# Mutating a minibinder against ribosomal RNA small subunit methyltransferase E

Our target is ribosomal RNA small subunit methyltransferase E from Betaproteobacteria.

Here is its sequence: MSHFYLPGNWQESQLIAPESLKHHLRVRRVHAGESIAVFNGAGMVASAGIDPASTEKKLLLNLSNIREDLSREASYPITLIQGLAANEKMDWVIEKAVELGVGTIIPVQAQRSVLRVNVQQDEKKAQKKIDHWQQIIIAACEQCDRTILPTLEAPQTLNQFLASFDVASSGQLPIVLSPLGQLKLVSILKRAPGQGVAIMIGPEGGFDDLELHNIEQKGWLSANMGNRILRTETAGISAISAVHAIWGGF

And here is the minibinder we start from: GEAERRFLLGSLILLHDVAIAAFRDGDREQLDSARDVHRKKKARADRRPYSDAKRLFARQLAELDALARQ

Co-folded model of the target and the binder:
């Protein structure tokens, strides 16, 4: 059974399908009279049937069995702070981080970022990236059966992120991954209380020395993942997998 | 504030546990790294107004330095 995103608070049991969902149903050859599974991105799921009063322009969906389903969500929050990388790498990282249960994705422009976008410099360009990445998040949730859409923050500079993100009040273990990290990630995770993690990953060229210093001054623990240098798109998802392996999220 | 104080104390406990595990495993490189991280965190904590965190950082770093001499 297919699992489709249908936004809304579902206060009414009949909804007008958004254009993107109409297109999905057409492409997937879902027939009138069939029931589809839907989720609203906030933890609610339902069965949806096509109302006979539907027209080509106005597809009406009747919801039944509306209920909460959080079974695909991790029991601890996972925040991925990803240094902006090339577009194709960002798309891949976001898709796979969603599949691995990430709750929040925060794109940051670092000194060595290939992709340069932040909301304060160019709000329109940033909004285009947000819209694109949001569609990747939706599609990934549809594929992996998650019912909560991860939060995607607008791209900002690393300095803006460090000024606004308070590690002390976040309740999440703050880790920055670097080949030069002094502590083994696994050693940290085995001794941590397992209540949530914020993982910061640099762009393809990594964080420079001043950036790492500033990150550490804000309370982040610098960690490594062994003796090989991992690509930026590999590092984040590998770290999330390690968290799950140690904290029991698999 | 209280959240910052709790975070500093929690970080100290975590780093101490990492260092003790490294000592027990005979991992001298990791023990030395954990001591260096402790030193950096102590320097930051010394600029903050939390007397209990400062005293605990200092005490635990001295303990780790003693273990490293074994």
């Amino acid at each position: 059974m297919s699992h489709f995103y249908l936004p809304g608070n579902w206060q009414e049991s009949q909804l007008i399908a958004p254009e993107s969902l109409k297109h999905h149903l057409r492409v997937r050859r879902v027939h009138a009279g069939e029931s589809i599974a839907v989720f609203n991105g906030a933890g609610m799921v339902a069965s949806a049937g096509i109302d006979p009063a539907s027209t080509e322009k106005k597809l009406l969906l009747n919801l039944s069995n509306i209920r909460e389903d959080l079974s695909r969500e991790a029991s601890y929050p996972i925040t991925l702070i990803q240094g902006l990388a090339a577009n194709e790498k960002m798309d891949w990282v976001i898709e796979k981080a969603v599949e691995l249960g990430v709750g929040t994705i925060i794109p940051v422009q670092a000194q060595r970022s290939v992709l340069r976008v932040n909301v304060q410099q160019d709000e329109k360009k940033a909004q285009k990236k947000i819209d694109h990445w949001q569609q990747i998040i939706i599609a990934a949730c549809e594929q992996c059966d998650r019912t909560i859409l991860p939060t995607l923050e607008a791209p900002q500079t690393l300095n803006q992120f460090l000024a606004s993100f308070d590690v002390a009040s976040s309740g999440q273990l703050p880790i920055v991954l670097s080949p030069l990290g002094q502590l083994k990630l696994v050693s940290i995770l085995k001794r941590a209380p397992g209540q949530g993690v914020a993982i910061m990953i640099g762009p393809e060229g990594g964080f420079d020395d001043l950036e790492l210093h500033n990150i550490e001054q804000k309370g982040w623990l610098s960690a490594n993942m062994g003796n090989r240098i991992l690509r930026t798109e590999t590092a984040g998802i590998s770290a999330i997998s390690a968290v799950h392996a140690i904290w029991g999220g698999f | 504030g209280e959240a910052e104080r709790r975070f500093l104390l929690g970080s100290l406990i975590l780093l101490h546990d990492v260092a003790i595990a490294a000592f027990r495993d005979g991992d001298r490189e990791q023990l030395d790294s954990a001591r260096d991280v402790h030193r950096k965190k102590k320097a930051r904590a010394d600029r903050r107004p939390y007397s209990d965190a400062k005293r605990l950082f200092a005490r635990q770093l001295a303990e780790l330095d003693a273990l490293a001499r074994q």

Every structure and every change in binding that follows is a computer prediction, with nothing measured.

## Round 1: A3W/Q30S

We begin with A3W/Q30S. The binder's Ala3, in helix 1, rests against target Ser169, and its Gln30, in helix 2, lies against target Leu183 and Lys184. Modelled in complex with the target, this variant seems a far weaker binder than the start.

Trp3 still meets Ser169, but Ser30 only grazes Lys184. The shorter side chain may cost more than a new salt bridge from binder Lys40 to target Glu216 repays, though we cannot separate the mutations.

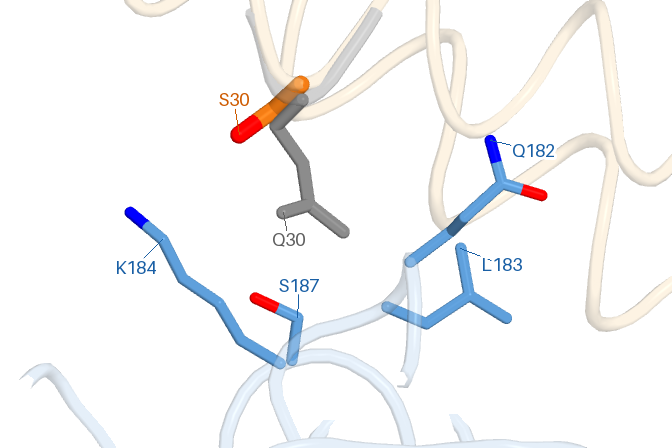
Q30S, with the old side chain gray, the new one orange, and target Gln182, Leu183, Lys184 and Ser187 blue. These views use one predicted model apiece and draw its polar contacts as dashes; the text goes by what most predictions agree on, which may be fewer bonds.

## Round 2: A3P/F7I

Back on the starting design, we try A3P/F7I in helix 1. Ala3 touches target Ser169, while Phe7 nestles among target Val167, Ala168, Pro174 and Gly219. With this pair in place, the target is predicted to be engaged less well.

Pro3 shifts to target Asp166, Ile7 misses Pro174, and binder Lys40 loses its hydrogen bond to target Gln182. Isoleucine may lack the ring's reach, or proline may disturb the start of the helix.

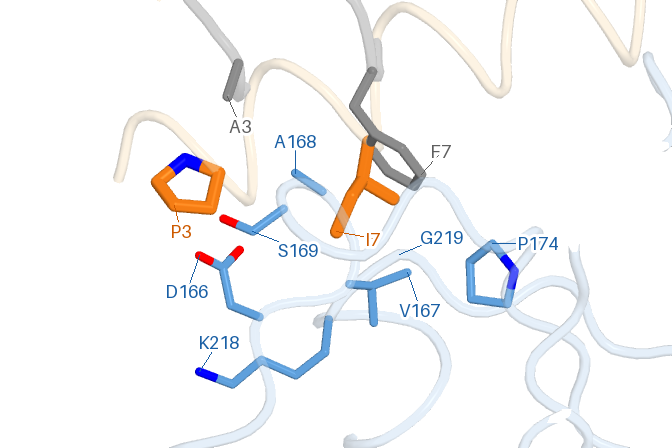
A3P/F7I, with target residues including Asp166, Ser169, Pro174 and Gly219.

## Round 3: L15F

Now take L15F alone. The binder's Leu15, in helix 1, just brushes target Leu183 and Leu221. For L15F, predicted binding is far lower than for the start.

Phe15 presses against both leucines, which sounds attractive, so the contacts don't explain the loss. Perhaps the ring is too bulky for the surfaces to settle together.

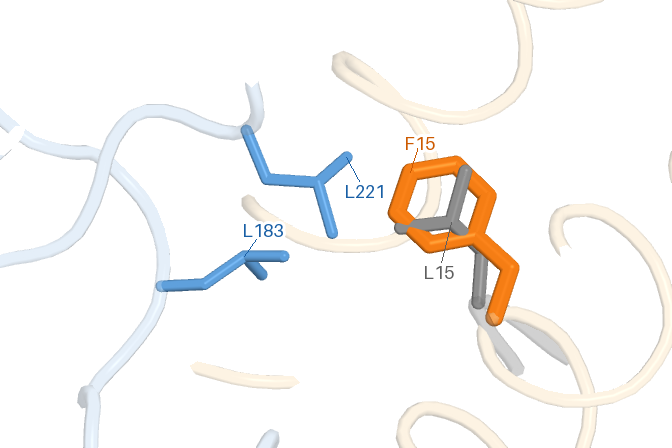
L15F beside target Leu183 and Leu221.

## Round 4: F7I/R44H

F7I/R44H changes both contacting helices. Binder Phe7 occupies the patch around target Val167 and Pro174, and binder Arg44 hydrogen-bonds to the backbone of target Gln217. With these mutations, computed binding comes out far weaker than for the start.

The binder cannot be placed reliably, so we have no new contacts to read. Both variants with Ile7 have fared badly, which suggests, without proving, that the ring matters.

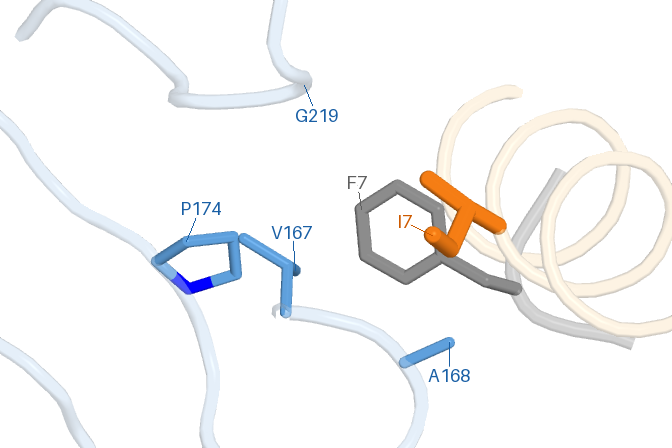
F7I with target Val167, Ala168, Pro174 and Gly219.

## Round 5: K41R/R44M

Next is K41R/R44M, in helix 2. Lys41 and Arg44 hydrogen-bond to the target's backbone, at Gly219 and Gln217 respectively. Modelled with the target, the variant seems a stronger binder, and it becomes the best design so far.

Arg41 keeps the hydrogen bond and also leans against Gly219, while Met44 skims target Glu216, Gln217 and Gly219. Arginine's broad, flat tip may suit this stretch of backbone, but either mutation could be responsible.

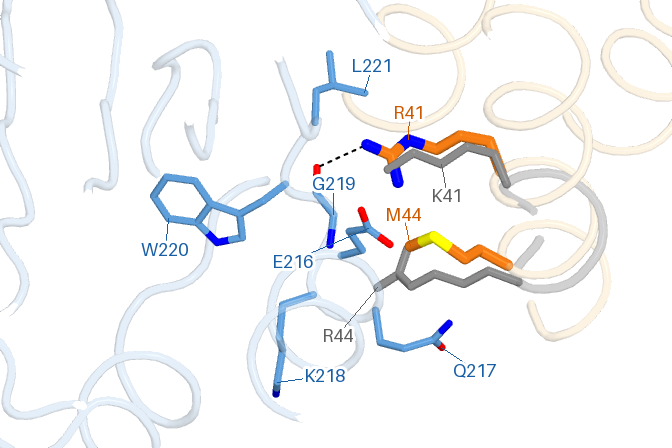
K41R/R44M along target Glu216 through Leu221.

## Round 6: S33D/S51P

To that design we add S33D/S51P. Binder Ser33, in helix 2, touches target Gln182 and hydrogen-bonds to its backbone; Ser51, in helix 3, has no lasting target contact. With the pair in place, predicted engagement improves, so we carry both forward.

Asp33 stays against Gln182 without that bond. Binder Asp36 gains a hydrogen bond to Gln182, while binder Gln30 loses one to the backbone of target Lys184. The benefit could come from this rearrangement or from proline stiffening the binder.

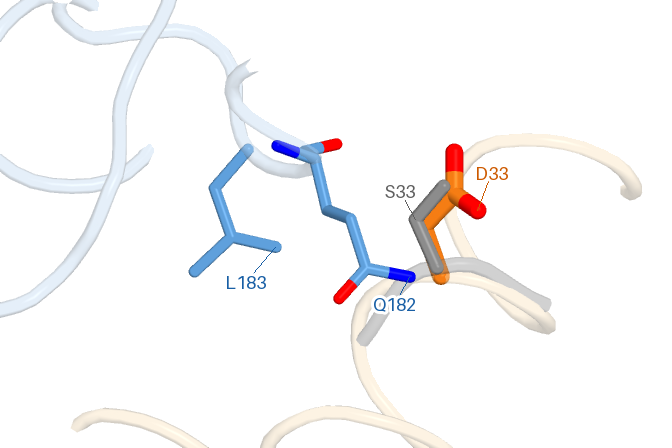
S33D near target Gln182 and Leu183.

## Round 7: A3S/L14F

We return to helix 1 for A3S/L14F. Ala3 now only grazes target Ala168 and Ser169, and Leu14 lies against target Arg191 and Ala192. For this pair, predicted binding is far lower than for the best design so far.

Ser3 remains peripheral, Phe14 adds target Leu173, Ile188 and Leu221, and binder Phe7 loses target Gly219. Serine may weaken the helix, or the helix may shift; we cannot pin this on the new ring.

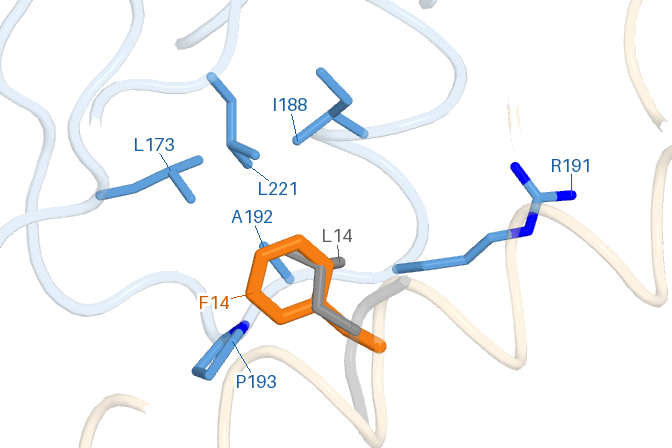
L14F among target Leu173, Ile188, Arg191, Ala192, Pro193 and Leu221.

## Round 8: A3V/D33L

A3V/D33L makes two binder positions more hydrophobic. Ala3 lightly touches target Ala168 and Ser169, and Asp33 sits against target Gln182. With both changed, computed binding comes out far weaker than for the best design so far.

No trustworthy arrangement of the complex emerges, so contacts offer no explanation. Valine is a modest helix former and leucine removes a charge, and either might contribute.

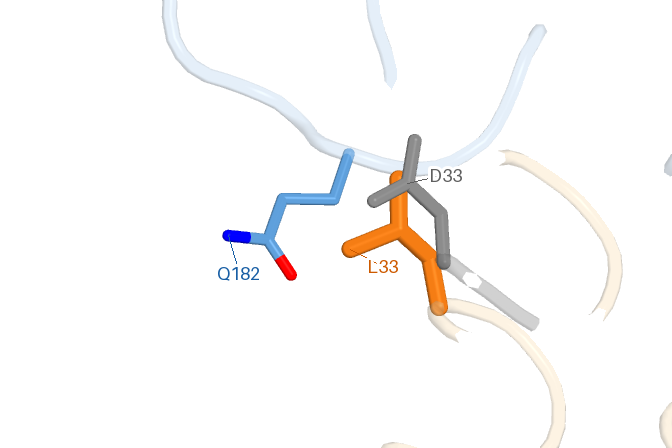
D33L with target Gln182.

## Round 9: D33S/A34M

D33S/A34M alters neighbours in helix 2, where Asp33 meets target Gln182 and Ala34 just reaches target Leu183. In the modelled complex, this variant seems a far weaker binder than the best design so far.

Ser33 hardly meets Gln182, while Met34 and binder Leu15 close in on Leu183. Our earlier designs accommodate serine here, so crowding by methionine is plausible, though untested alone.

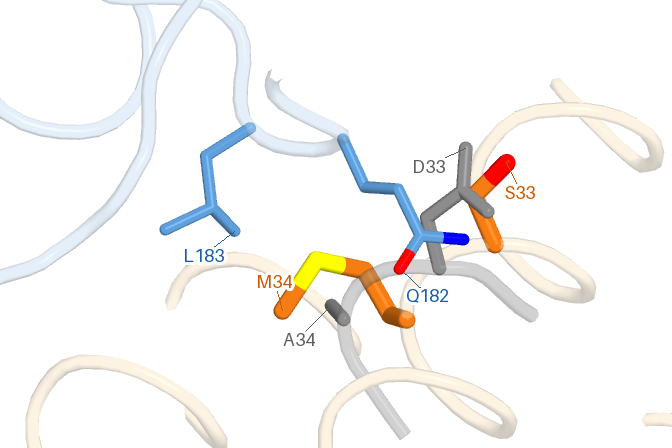
D33S/A34M beside target Gln182 and Leu183.

## Round 10: F57G

F57G takes us to helix 3, where the binder's Phe57 makes no sustained contact with the target. For F57G, predicted binding is higher, and this becomes the best design so far.

Gly57 also stays clear of the target. Elsewhere, binder Leu15 settles against target Leu221, and binder Asp27 loses its salt bridge to target Lys184. The effect is presumably indirect, perhaps through a change in how the helices sit together.

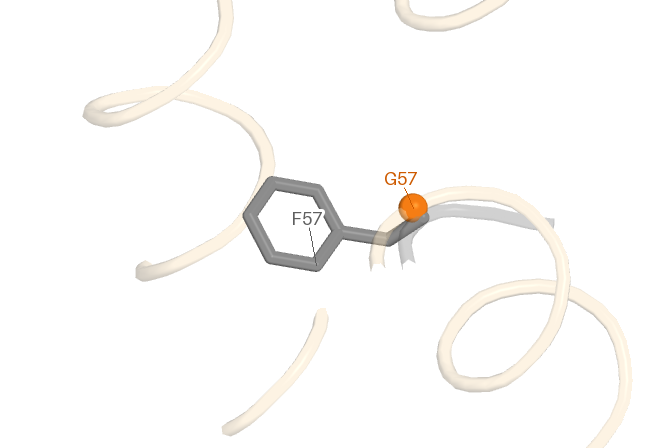
F57G, with no target residue near enough to draw.

## Round 11: L14D/A34Y

Now consider L14D/A34Y. Binder Leu14 rests on target Arg191 and Ala192, and binder Ala34 brushes target Leu183. With these mutations in place, the target is predicted to be engaged less well than by the best design so far.

Asp14 makes only glancing contacts, with no salt bridge to Arg191. Tyr34 meets Leu183 and hydrogen-bonds to target Ser187 and the Lys184 backbone, but binder Val37 loses Leu183 and binder Phe7 loses target Gly219. A charge beside a largely hydrophobic patch may outweigh tyrosine's new bonds.

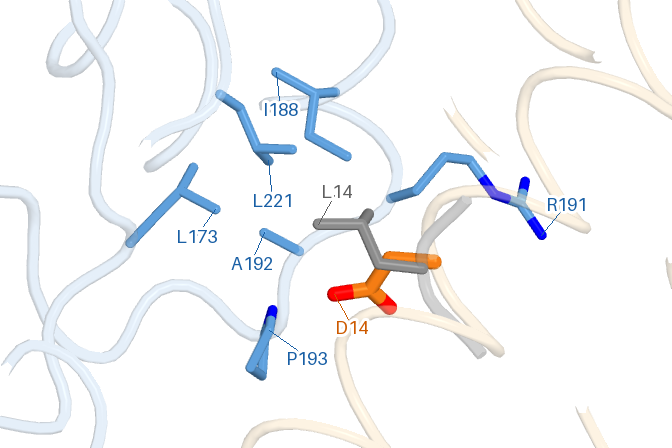
L14D with target residues including Ile188, Arg191, Ala192 and Pro193.

## Round 12: L14Y

L14Y changes only the binder's Leu14, the neighbour of target Arg191 and Ala192. With tyrosine there, computed binding comes out about equal to the best design so far, so leucine stays.

Tyr14 keeps both contacts and spreads onto target Leu173, Ile188, Pro193 and Leu221. There is apparently room for a ring, yet the broader contact brings no predicted advantage.

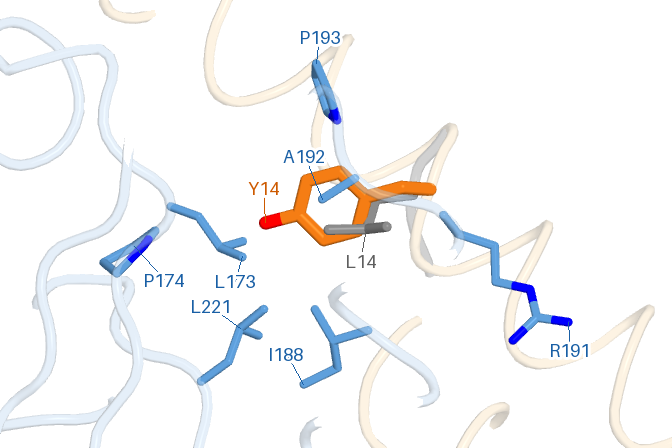
L14Y with target residues including Leu173, Ile188, Arg191, Ala192 and Leu221.

## Round 13: L15F/D33L

Next comes L15F/D33L. Binder Leu15 now sits against target Leu221, and binder Asp33 against target Gln182. Modelled with the target, the variant seems a far weaker binder than the best design so far.

Phe15 adds target Leu183 and Ile188, Leu33 keeps Gln182, and binder Phe7 slips off target Gly219. Since L15F also does badly alone, an oversized ring is our likelier explanation.

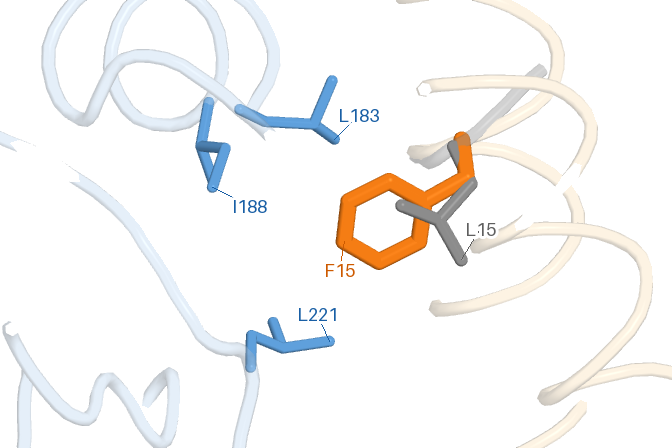
L15F among target Leu183, Ile188 and Leu221.

## Round 14: D33V/V37T

In helix 2, D33V/V37T replaces Asp33, which touches target Gln182, and Val37, which touches target Gln182 and Leu183. For this pair, predicted binding holds steady, and the best design so far stands.

Val33 covers both target residues, while Thr37 keeps only Leu183. Binder Asp36 loses its bond to Gln182, but binder Gln30 hydrogen-bonds to the target backbone and binder Asp27 regains its salt bridge to target Lys184. Gains and losses may simply cancel.

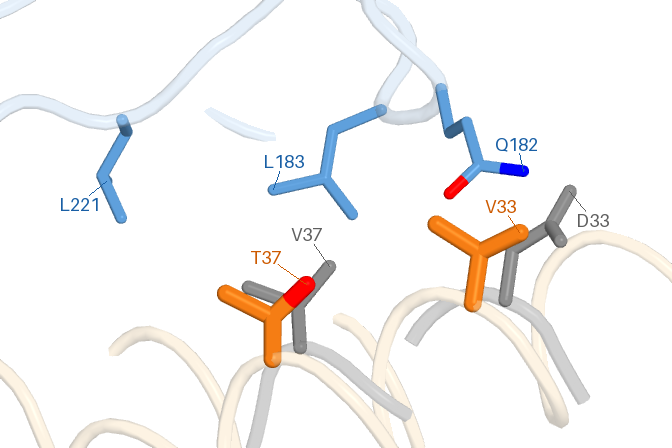
D33V/V37T with target Gln182, Leu183 and Leu221.

## Round 15: A3L/D36N

We turn to A3L/D36N. Ala3, in helix 1, rests against target Ala168, and Asp36, in helix 2, hydrogen-bonds to target Gln182. With both mutations in place, the target is predicted to be engaged about as well as before, and we keep neither.

Leu3 adds target Ser169, Asn36 preserves the hydrogen bond, and binder Asp33 gains one to Gln182. This suggests that position 36 can do its job without a charge.

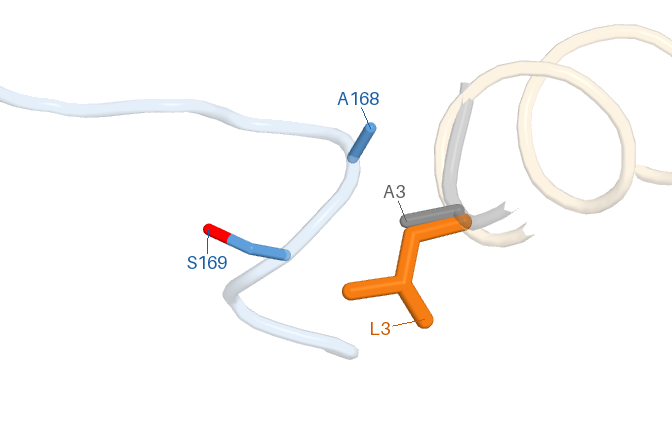
A3L beside target Ala168 and Ser169.

## What this target wants from a binder

The best design overall carries S33D/K41R/R44M/S51P/F57G. It is predicted to bind far better than the start, with a confidently modelled interface.

Here is its sequence: GEAERRFLLGSLILLHDVAIAAFRDGDREQLDDARDVHRKRKAMADRRPYPDAKRLGARQLAELDALARQ

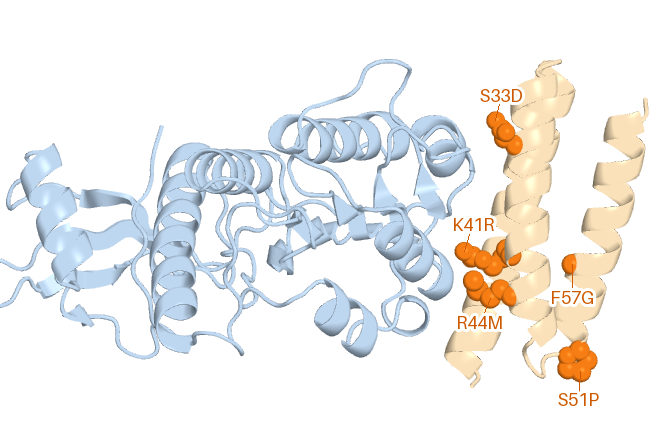
The whole final complex, with the target pale blue, the binder pale orange, and side chains that differ from the start as orange spheres.

So what do the predictions favor? On helix 1, they favor hydrophobic side chains of the right size. The binder's Phe7 covers target Val167, Ala168, Pro174 and Gly219, and its Leu15 meets target Leu221. Position 14 takes leucine or tyrosine against target Arg191 and Ala192, with binder Asp17 and Val18 also lying against that arginine.

On helix 2, they favor a more polar face. Binder Asp33, Asp36 and Lys40 surround target Gln182, and binder Val37 reaches target Leu183, although paired mutations show some latitude at 33, 36 and 37. Further along, binder Arg41 and Met44 are favored together by target Gln217 and Gly219, with the arginine bonding to the backbone. Away from the interface, glycine is favored at binder position 57, and proline at 51 in company with Asp33.

The predictions argue most clearly against phenylalanine at binder position 15. Less certainly, because these come only in pairs, they disfavor isoleucine at 7, aspartate at 14, serine at 30, leucine at 33 and bulky residues at 34. Above all, they warn us against judging a side chain by how much of this target it touches.